# Shaping a minibinder against the NADH dehydrogenase 24 kDa subunit

The starting design was an 81-residue minibinder that rested its third and fourth helices against the 24 kDa subunit of bacterial NADH dehydrogenase (ubiquinone). None of these binders was made or assayed; all structures and outcomes are predictions.

Target sequence: MNCENNYKKNMFSELDTFISELETKDGELISVLHKAQDMFGYLPVEVQEFIGEKMGIPISEIYGVITFYSFFTTTPKGEHPISVCMGTACYVNGSETILNELTRELGVKVGETTNDGKFSIDVLRCIGACGMAPIIKIGNKTYGRVEAEQVKHILKEYE

Starting design: YYIIIIKILLRKLLKSKNKKKYYYIIKYAIRYIIKNSGGKKREVIKEIKDILEYFLLKTSDKKTKRLILKLMEELFRLYRP

In silico complex, binder last:
Amino acid sequence: MNCENNYKKNMFSELDTFISELETKDGELISVLHKAQDMFGYLPVEVQEFIGEKMGIPISEIYGVITFYSFFTTTPKGEHPISVCMGTACYVNGSETILNELTRELGVKVGETTNDGKFSIDVLRCIGACGMAPIIKIGNKTYGRVEAEQVKHILKEYE
Amino acid sequence: YYIIIIKILLRKLLKSKNKKKYYYIIKYAIRYIIKNSGGKKREVIKEIKDILEYFLLKTSDKKTKRLILKLMEELFRLYRP
Repeated sequence: MNCENNYKKNMFSELDTFISELETKDGELISVLHKAQDMFGYLPVEVQEFIGEKMGIPISEIYGVITFYSFFTTTPKGEHPISVCMGTACYVNGSETILNELTRELGVKVGETTNDGKFSIDVLRCIGACGMAPIIKIGNKTYGRVEAEQVKHILKEYE
Repeated sequence: YYIIIIKILLRKLLKSKNKKKYYYIIKYAIRYIIKNSGGKKREVIKEIKDILEYFLLKTSDKKTKRLILKLMEELFRLYRP
């Protein structure tokens, strides 16, 4: 956690303001978690603790919500998030092989972020683009008909 | 069948000017469906969960997102009372 502390201080101040401006804190936990994840990119323990203190809600309840809804994550998103399509068309065209190559090249599992913070790996459901399978998305860019040998070259585009 | 009803109501929430009306209809429909689910409670909650998350991602309207987030809060409370 060697990030710029001014940056985090400003985000916590903004989150505090958002919570303070709520007409009622009752029934607003998920709204606050949604805002916080939008701001921080993920929900680490320190953000969960901050929210719990400000809203008077036990950490166990906050963690329960985070694990119940797939939308939330407690792991940092990489600078260049990688999404691998695991829909039926992509699966039959070898998306698992692509996923395995990504995890090998980056040294992380699905749901994890590389130590340098550059990449994270996630899976997404089918987007209906069968003619382009297998598909990966890095940031806003979509790569179709990806071969295992191309993975290393594609990753080089991001340093 | 209840999945279809929830989806129709959520589509109406997205399109309607009277968002509070549909919010309350959906809220009480979820409560009713779960109360009457019997031994299938966990399965019903999981299906409604998936529907709510889908519609949250589908909308860009700030007011509609807020209402869906409040429905998600209601669902979680029915899951872990």

On helix 3, the binder's I45, K49, E53 and L57 lay along a largely aromatic stretch of the target: F68, Y69, S70 and F71. Helix 4 added L75, F76 and Y79 around target F68, while M72 bridged target I30 and Y69. The same helix set L69 and E73 against the patch around target I30, and R66 and K70 formed salt bridges with target E28.

Each mutant was made from the template, meaning the best design so far.

## The I30 patch and the aromatic stretch

The first mutant, L69Y with K70R and E73L, was predicted to be tolerated, leaving the template unchanged. The tyrosine added a hydrogen bond to target H34, and arginine kept the salt bridge. Leucine preserved the packing but could not hydrogen-bond to the backbone of target L29 and I30, so gains and losses may have cancelled.

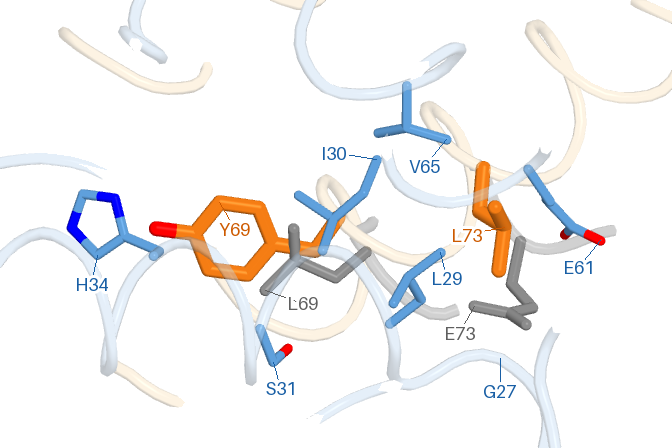
E73L and L69Y near target L29, I30 and H34, with old side chains gray, new ones orange and target residues blue. The close-ups each come from a single predicted structure, whose polar contacts are dashed; the description keeps to bonds found in a majority of the models.

I45M, E53Q and L69Y together came out far behind in the prediction. Methionine lost isoleucine's hold on target F68, glutamine still hydrogen-bonded to target S70, and this time the tyrosine made no bond to target H34. The lost packing was one plausible cost.

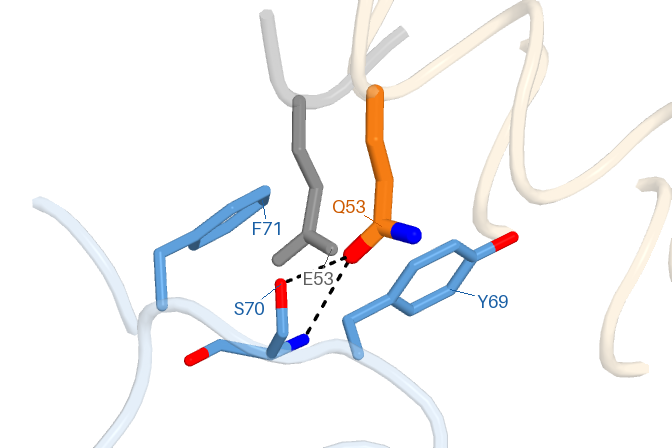
E53Q beside target Y69, S70 and F71.

K49R with K70R came out level in the prediction. Both preserved a positive charge. R49 traded a hydrogen bond to target S70 for one to the backbone of target F68, but approached the like-charged target R125. R70 still paired with target E28.

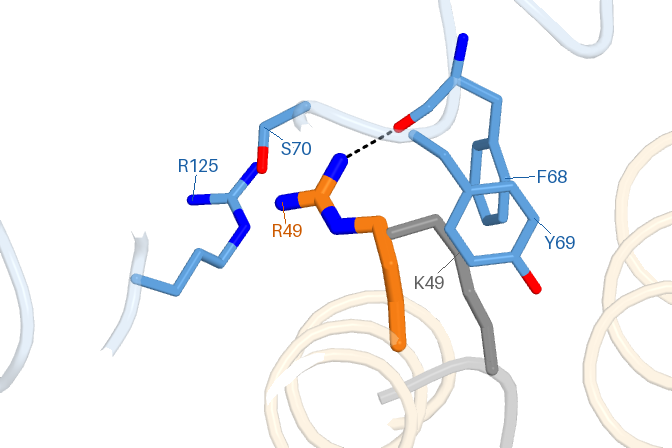
K49R with target F68, Y69, S70 and R125.

Combining K49R, M72A and E73Q was predicted to be damaging. Arginine again bonded to the backbone of target F68, and glutamine retained glutamate's backbone hydrogen bonds. Alanine, however, no longer reached target I30, suggesting that the short side chain left a gap.

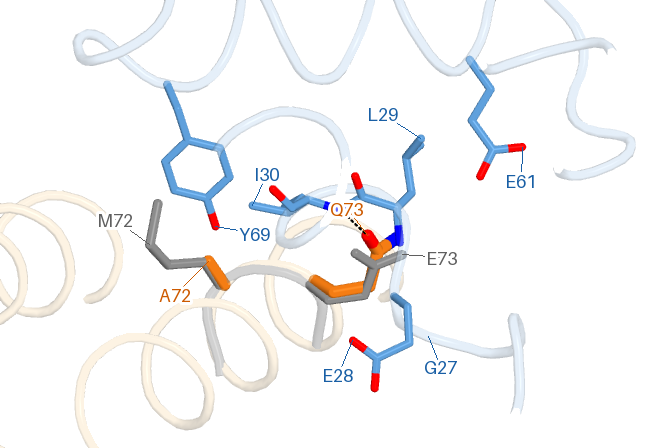
E73Q and M72A near target L29, I30 and Y69.

The prediction put I45L, M72Y and E73W far behind. The binder could not be placed reliably, so its contacts were unreadable. Two large rings on adjacent positions may have crowded the surface around target I30.

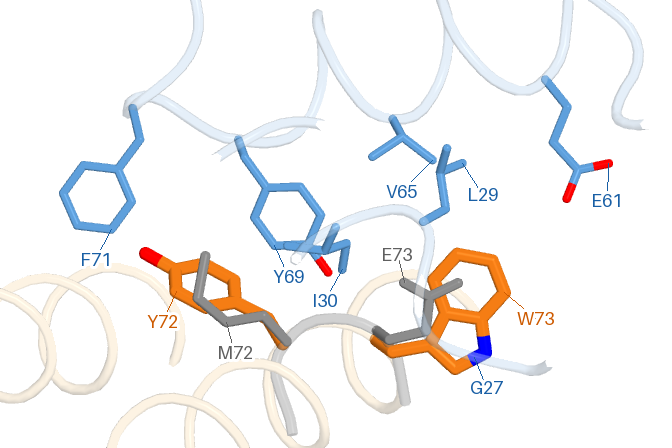
E73W and M72Y with target L29, I30 and Y69.

Y1S with L69Y came out ahead in the prediction and became the template. Position 1, in a loop, had no stable target contact before or after. The new tyrosine kept leucine's packing against target I30, S31 and H34 and added a hydrogen bond to the histidine. That bond may have helped, but it had also appeared in the first mutant without a net gain. Meanwhile, binder E73 now sat near target E61, another negative charge.

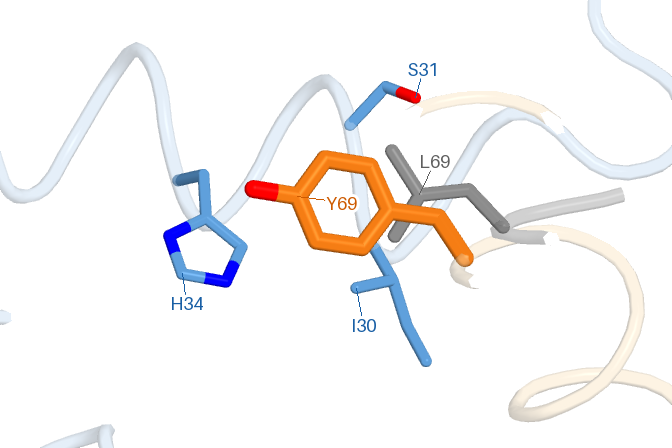
L69Y against target I30, S31 and H34.

## Around target F68 and S70

On this template, E53F, Y69M and F76Q were predicted to be severely damaging. Position 53 lost its hydrogen bonds to target S70, and position 69 its bond to target H34. Glutamine at 76 still touched target V65 and F68 but no longer G64, where glycine's lack of a side chain leaves room for a ring. Any of these losses could have mattered.

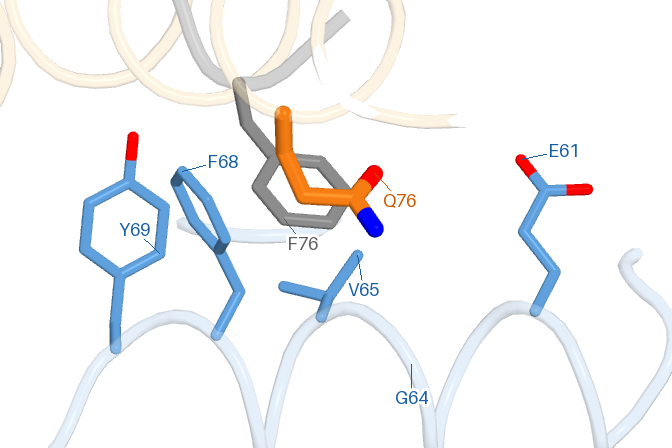
F76Q near target G64, V65 and F68.

E53I with L75A fell behind in the prediction. Isoleucine still leaned on target Y69 but had no polar group for target S70, and alanine gave up leucine's contact with target F68. Both hydrogen bonding and packing therefore thinned along the aromatic stretch.

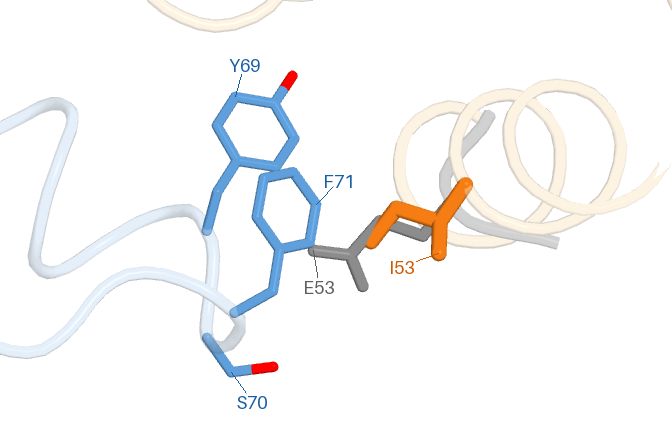
E53I beside target Y69, S70 and F71.

Y69F, F76H and Y79M were predicted to be tolerated, though they were not carried forward. Phenylalanine lost the hydrogen bond to target H34 but reached target F71, and methionine stayed against target F68. Histidine retained the packing at 76 and bonded to the backbone of target G64, suggesting that another flat ring could serve there.

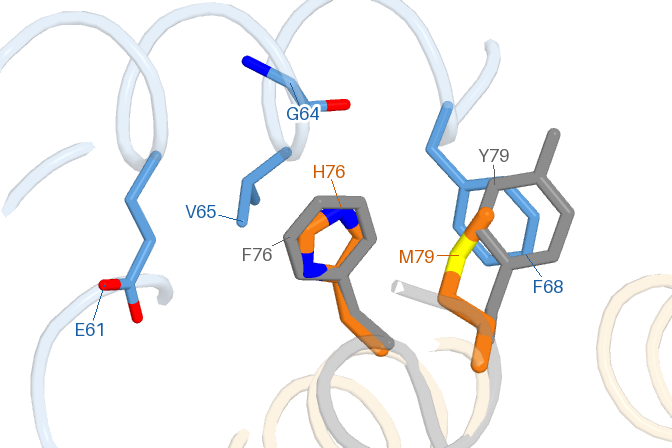
F76H and Y79M with target G64, V65 and F68.

## Target F68 and the acidic rim

The mutant carrying I45W, R77K and R80Q came out far behind in the prediction. Tryptophan still contacted target F68, but binder Y79 no longer did, perhaps because of crowding. Lysine at 77 only grazed target D26 and E61, while glutamine in the binder's terminal loop gave up a salt bridge to target E61.

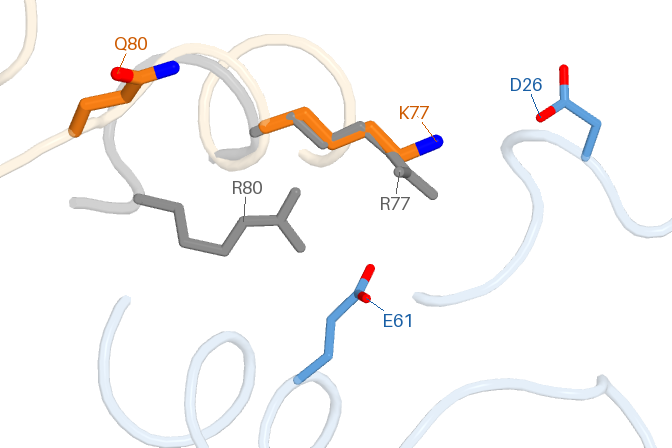
R77K and R80Q near target D26 and E61.

K46Y, K70R and E73L were predicted to be advantageous, and all three entered the template. On helix 3, tyrosine reached target F68 where lysine had made no lasting contact. Arginine maintained the bridge to target E28. Leucine exchanged backbone hydrogen bonds for packing against target L29 and I30, and removed the negative charge near target E61. The latter two replacements had brought no net gain in the first mutant, which hints at a role for Y46 without isolating it.

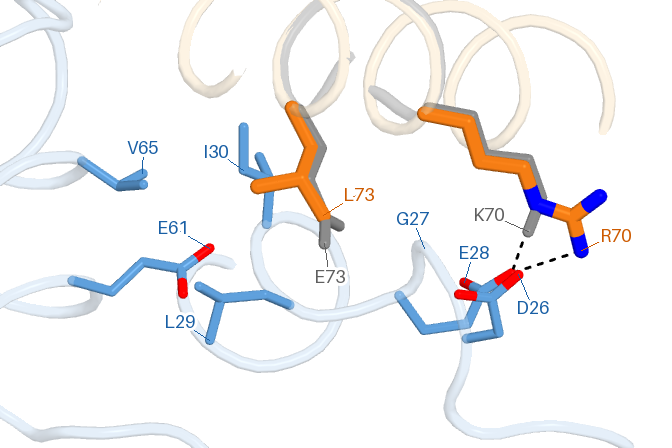
E73L and K70R with target E28, L29, I30 and E61.

## The face of helix 4 and its neighbours

For M72L with F76N, the prediction was severe damage. No dependable binding arrangement emerged. Methionine had lain against target Y69 and F71, and phenylalanine across target G64, V65 and F68. A branched chain and a small amide may have fitted these surfaces poorly.

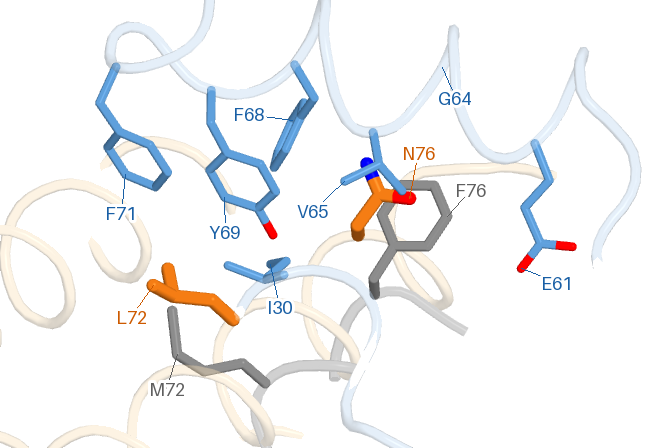
F76N and M72L near target V65, F68, Y69 and F71.

L73F, L75Y and R77N landed far behind in the prediction. Phenylalanine kept leucine's partners. Tyrosine at 75 settled against target F68, but binder Y46 lost that contact, possibly through competition for space. Asparagine also forfeited the salt bridge that R77 made with target E61 in this template.

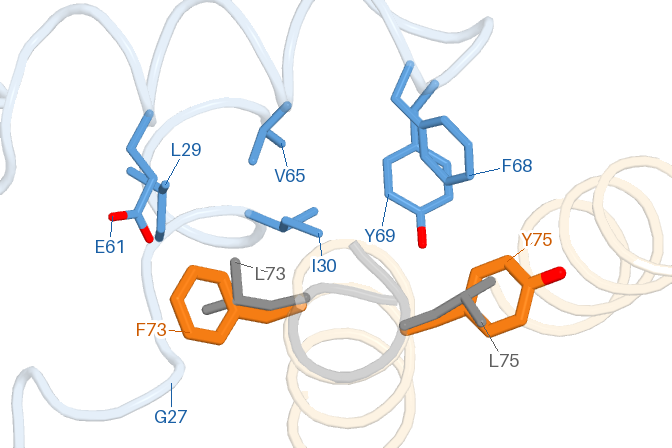
L73F and L75Y with target L29, I30 and F68.

I3V, K49R and L57S made little predicted difference and were not kept. Position 3 on helix 1 and position 57 on helix 3 had no persistent target contact before or after. Arginine preserved lysine's packing and again bonded to the backbone of target F68, with no evident benefit.

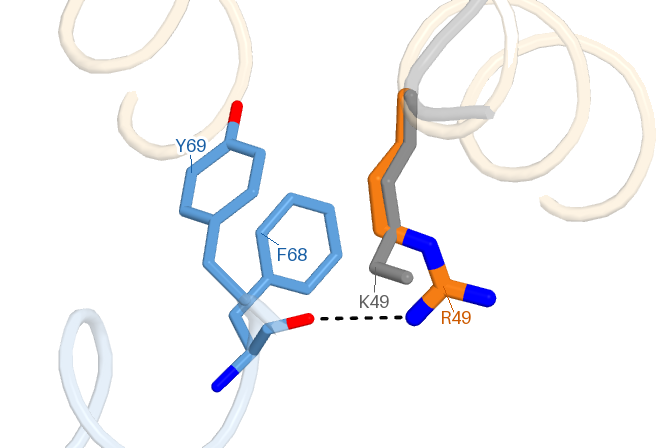
K49R against target F68 and Y69.

Together, L56Y, Y69F and M72R were predicted to be highly damaging. Position 56 on helix 3 stayed against target F71, and arginine retained methionine's contacts. The hydrogen bond to target H34 disappeared, but that loss had been tolerated before. The contacts explain little here, though placing a charge among the target's rings may have been costly.

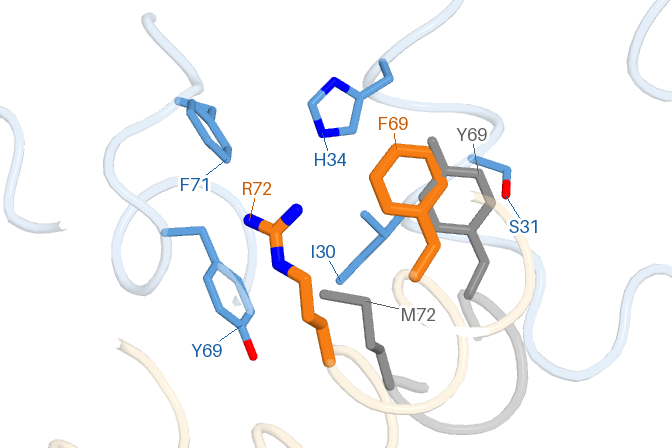
M72R and Y69F near target H34, Y69 and F71.

M72Q, L75M and F76M came out well behind in the prediction, a large setback. Glutamine lost touch with target F71, and methionine at 76 left target G64 while gaining target Y69. Closer packing from position 75 against target F68 and Y69 apparently could not compensate.

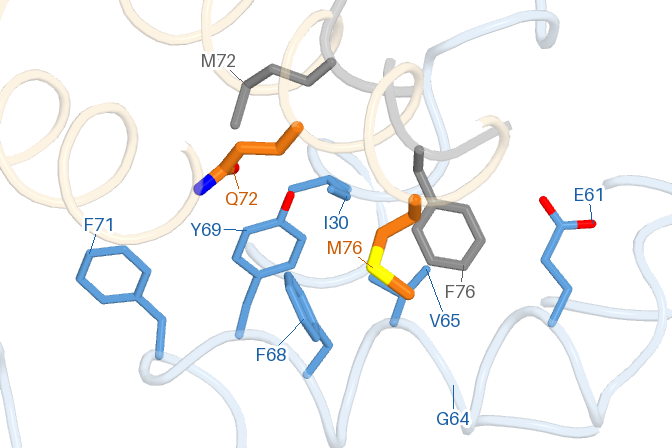
F76M and M72Q with target G64, F68, Y69 and F71.

## From target H34 across to F68

L56F, R66S and Y69M were predicted to be tolerated, and the template stayed as it was. Position 56 shifted from target F71 to H34, while methionine kept the packing at 69 without the hydrogen bond. Serine dropped a salt bridge to target E28, perhaps affordable because binder R70 supplied another.

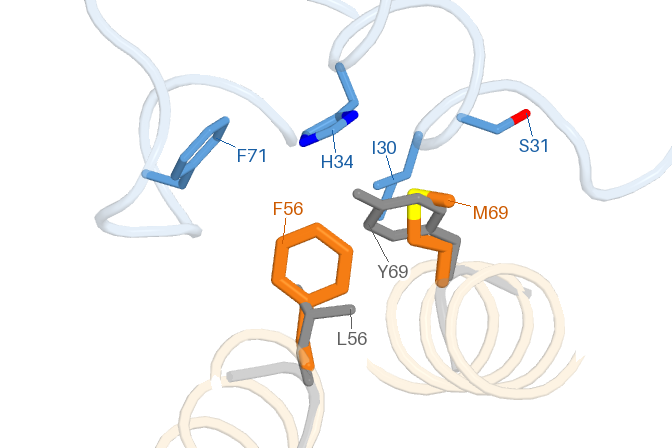
Y69M and L56F near target I30, H34 and F71.

The prediction placed Y46L, K49Y and M72I far behind. Leucine only brushed target F68, tyrosine at 49 lost it altogether, and isoleucine exchanged target F71 for I30. Binder E53 also lost its hydrogen bonds to target S70, suggesting a wider loosening along helix 3.

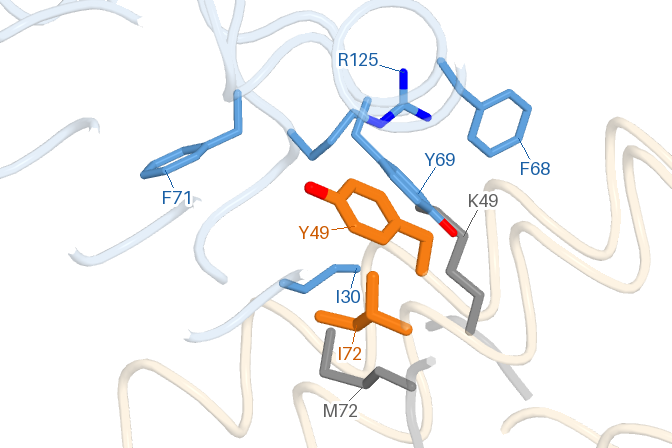
M72I and K49Y with target I30, F68, Y69 and F71.

M72I, L73I and F76V were predicted to be strongly damaging. The binder found no reliable placement. All three side chains remained hydrophobic, but they now branched next to the backbone, which suits helices less well, and valine probably could not cover target G64, V65 and F68 as the ring had.

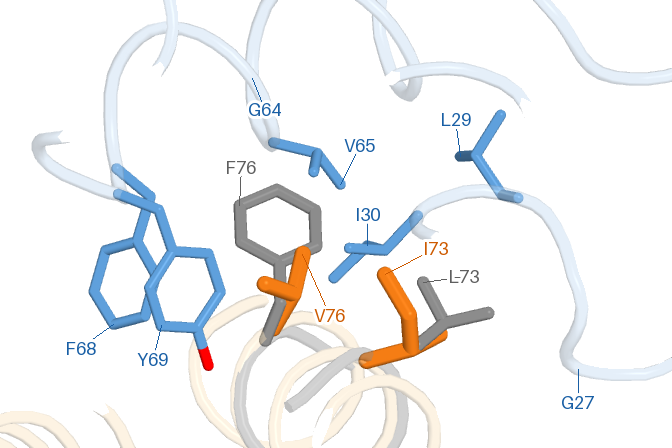
F76V and L73I, laid onto the template's pose, near target L29, I30, V65 and F68.

## What this target wants from a binder

The best design carried Y1S, K46Y, L69Y, K70R and E73L. It came out far ahead of the start in the prediction, with a confidently modelled interface.

Final design: SYIIIIKILLRKLLKSKNKKKYYYIIKYAIRYIIKNSGGKKREVIYEIKDILEYFLLKTSDKKTKRLIYRLMLELFRLYRP

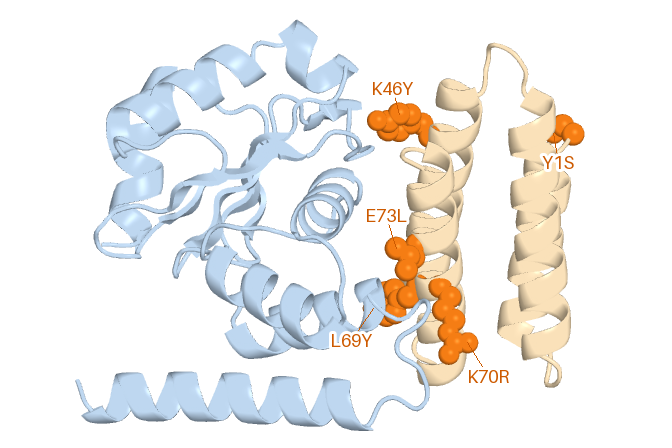
The final complex, with the target pale blue, the binder pale orange and side chains that differ from the start as orange spheres.

The predictions favor surrounding target F68 with the binder's I45, Y46, K49, F76 and Y79. Position 49 accepted lysine or arginine, both long and positive, and position 76 appeared to need a flat ring over target G64. They also favor flexible, nonpolar methionine at 72 against target Y69 and F71, and glutamate at 53 to hydrogen-bond with target S70. Every mutant that replaced I45, E53 or M72 fell behind, although each carried other replacements too.

Around target I30, the favored pair was leucine at 73 and tyrosine at 69, with phenylalanine or methionine tolerated at 69 in some combinations. Binder arginines met target E28 and E61 at the rim. The predictions argue against shrinking position 76, shortening, branching or charging position 72, and adding bulk that displaces existing partners of target F68.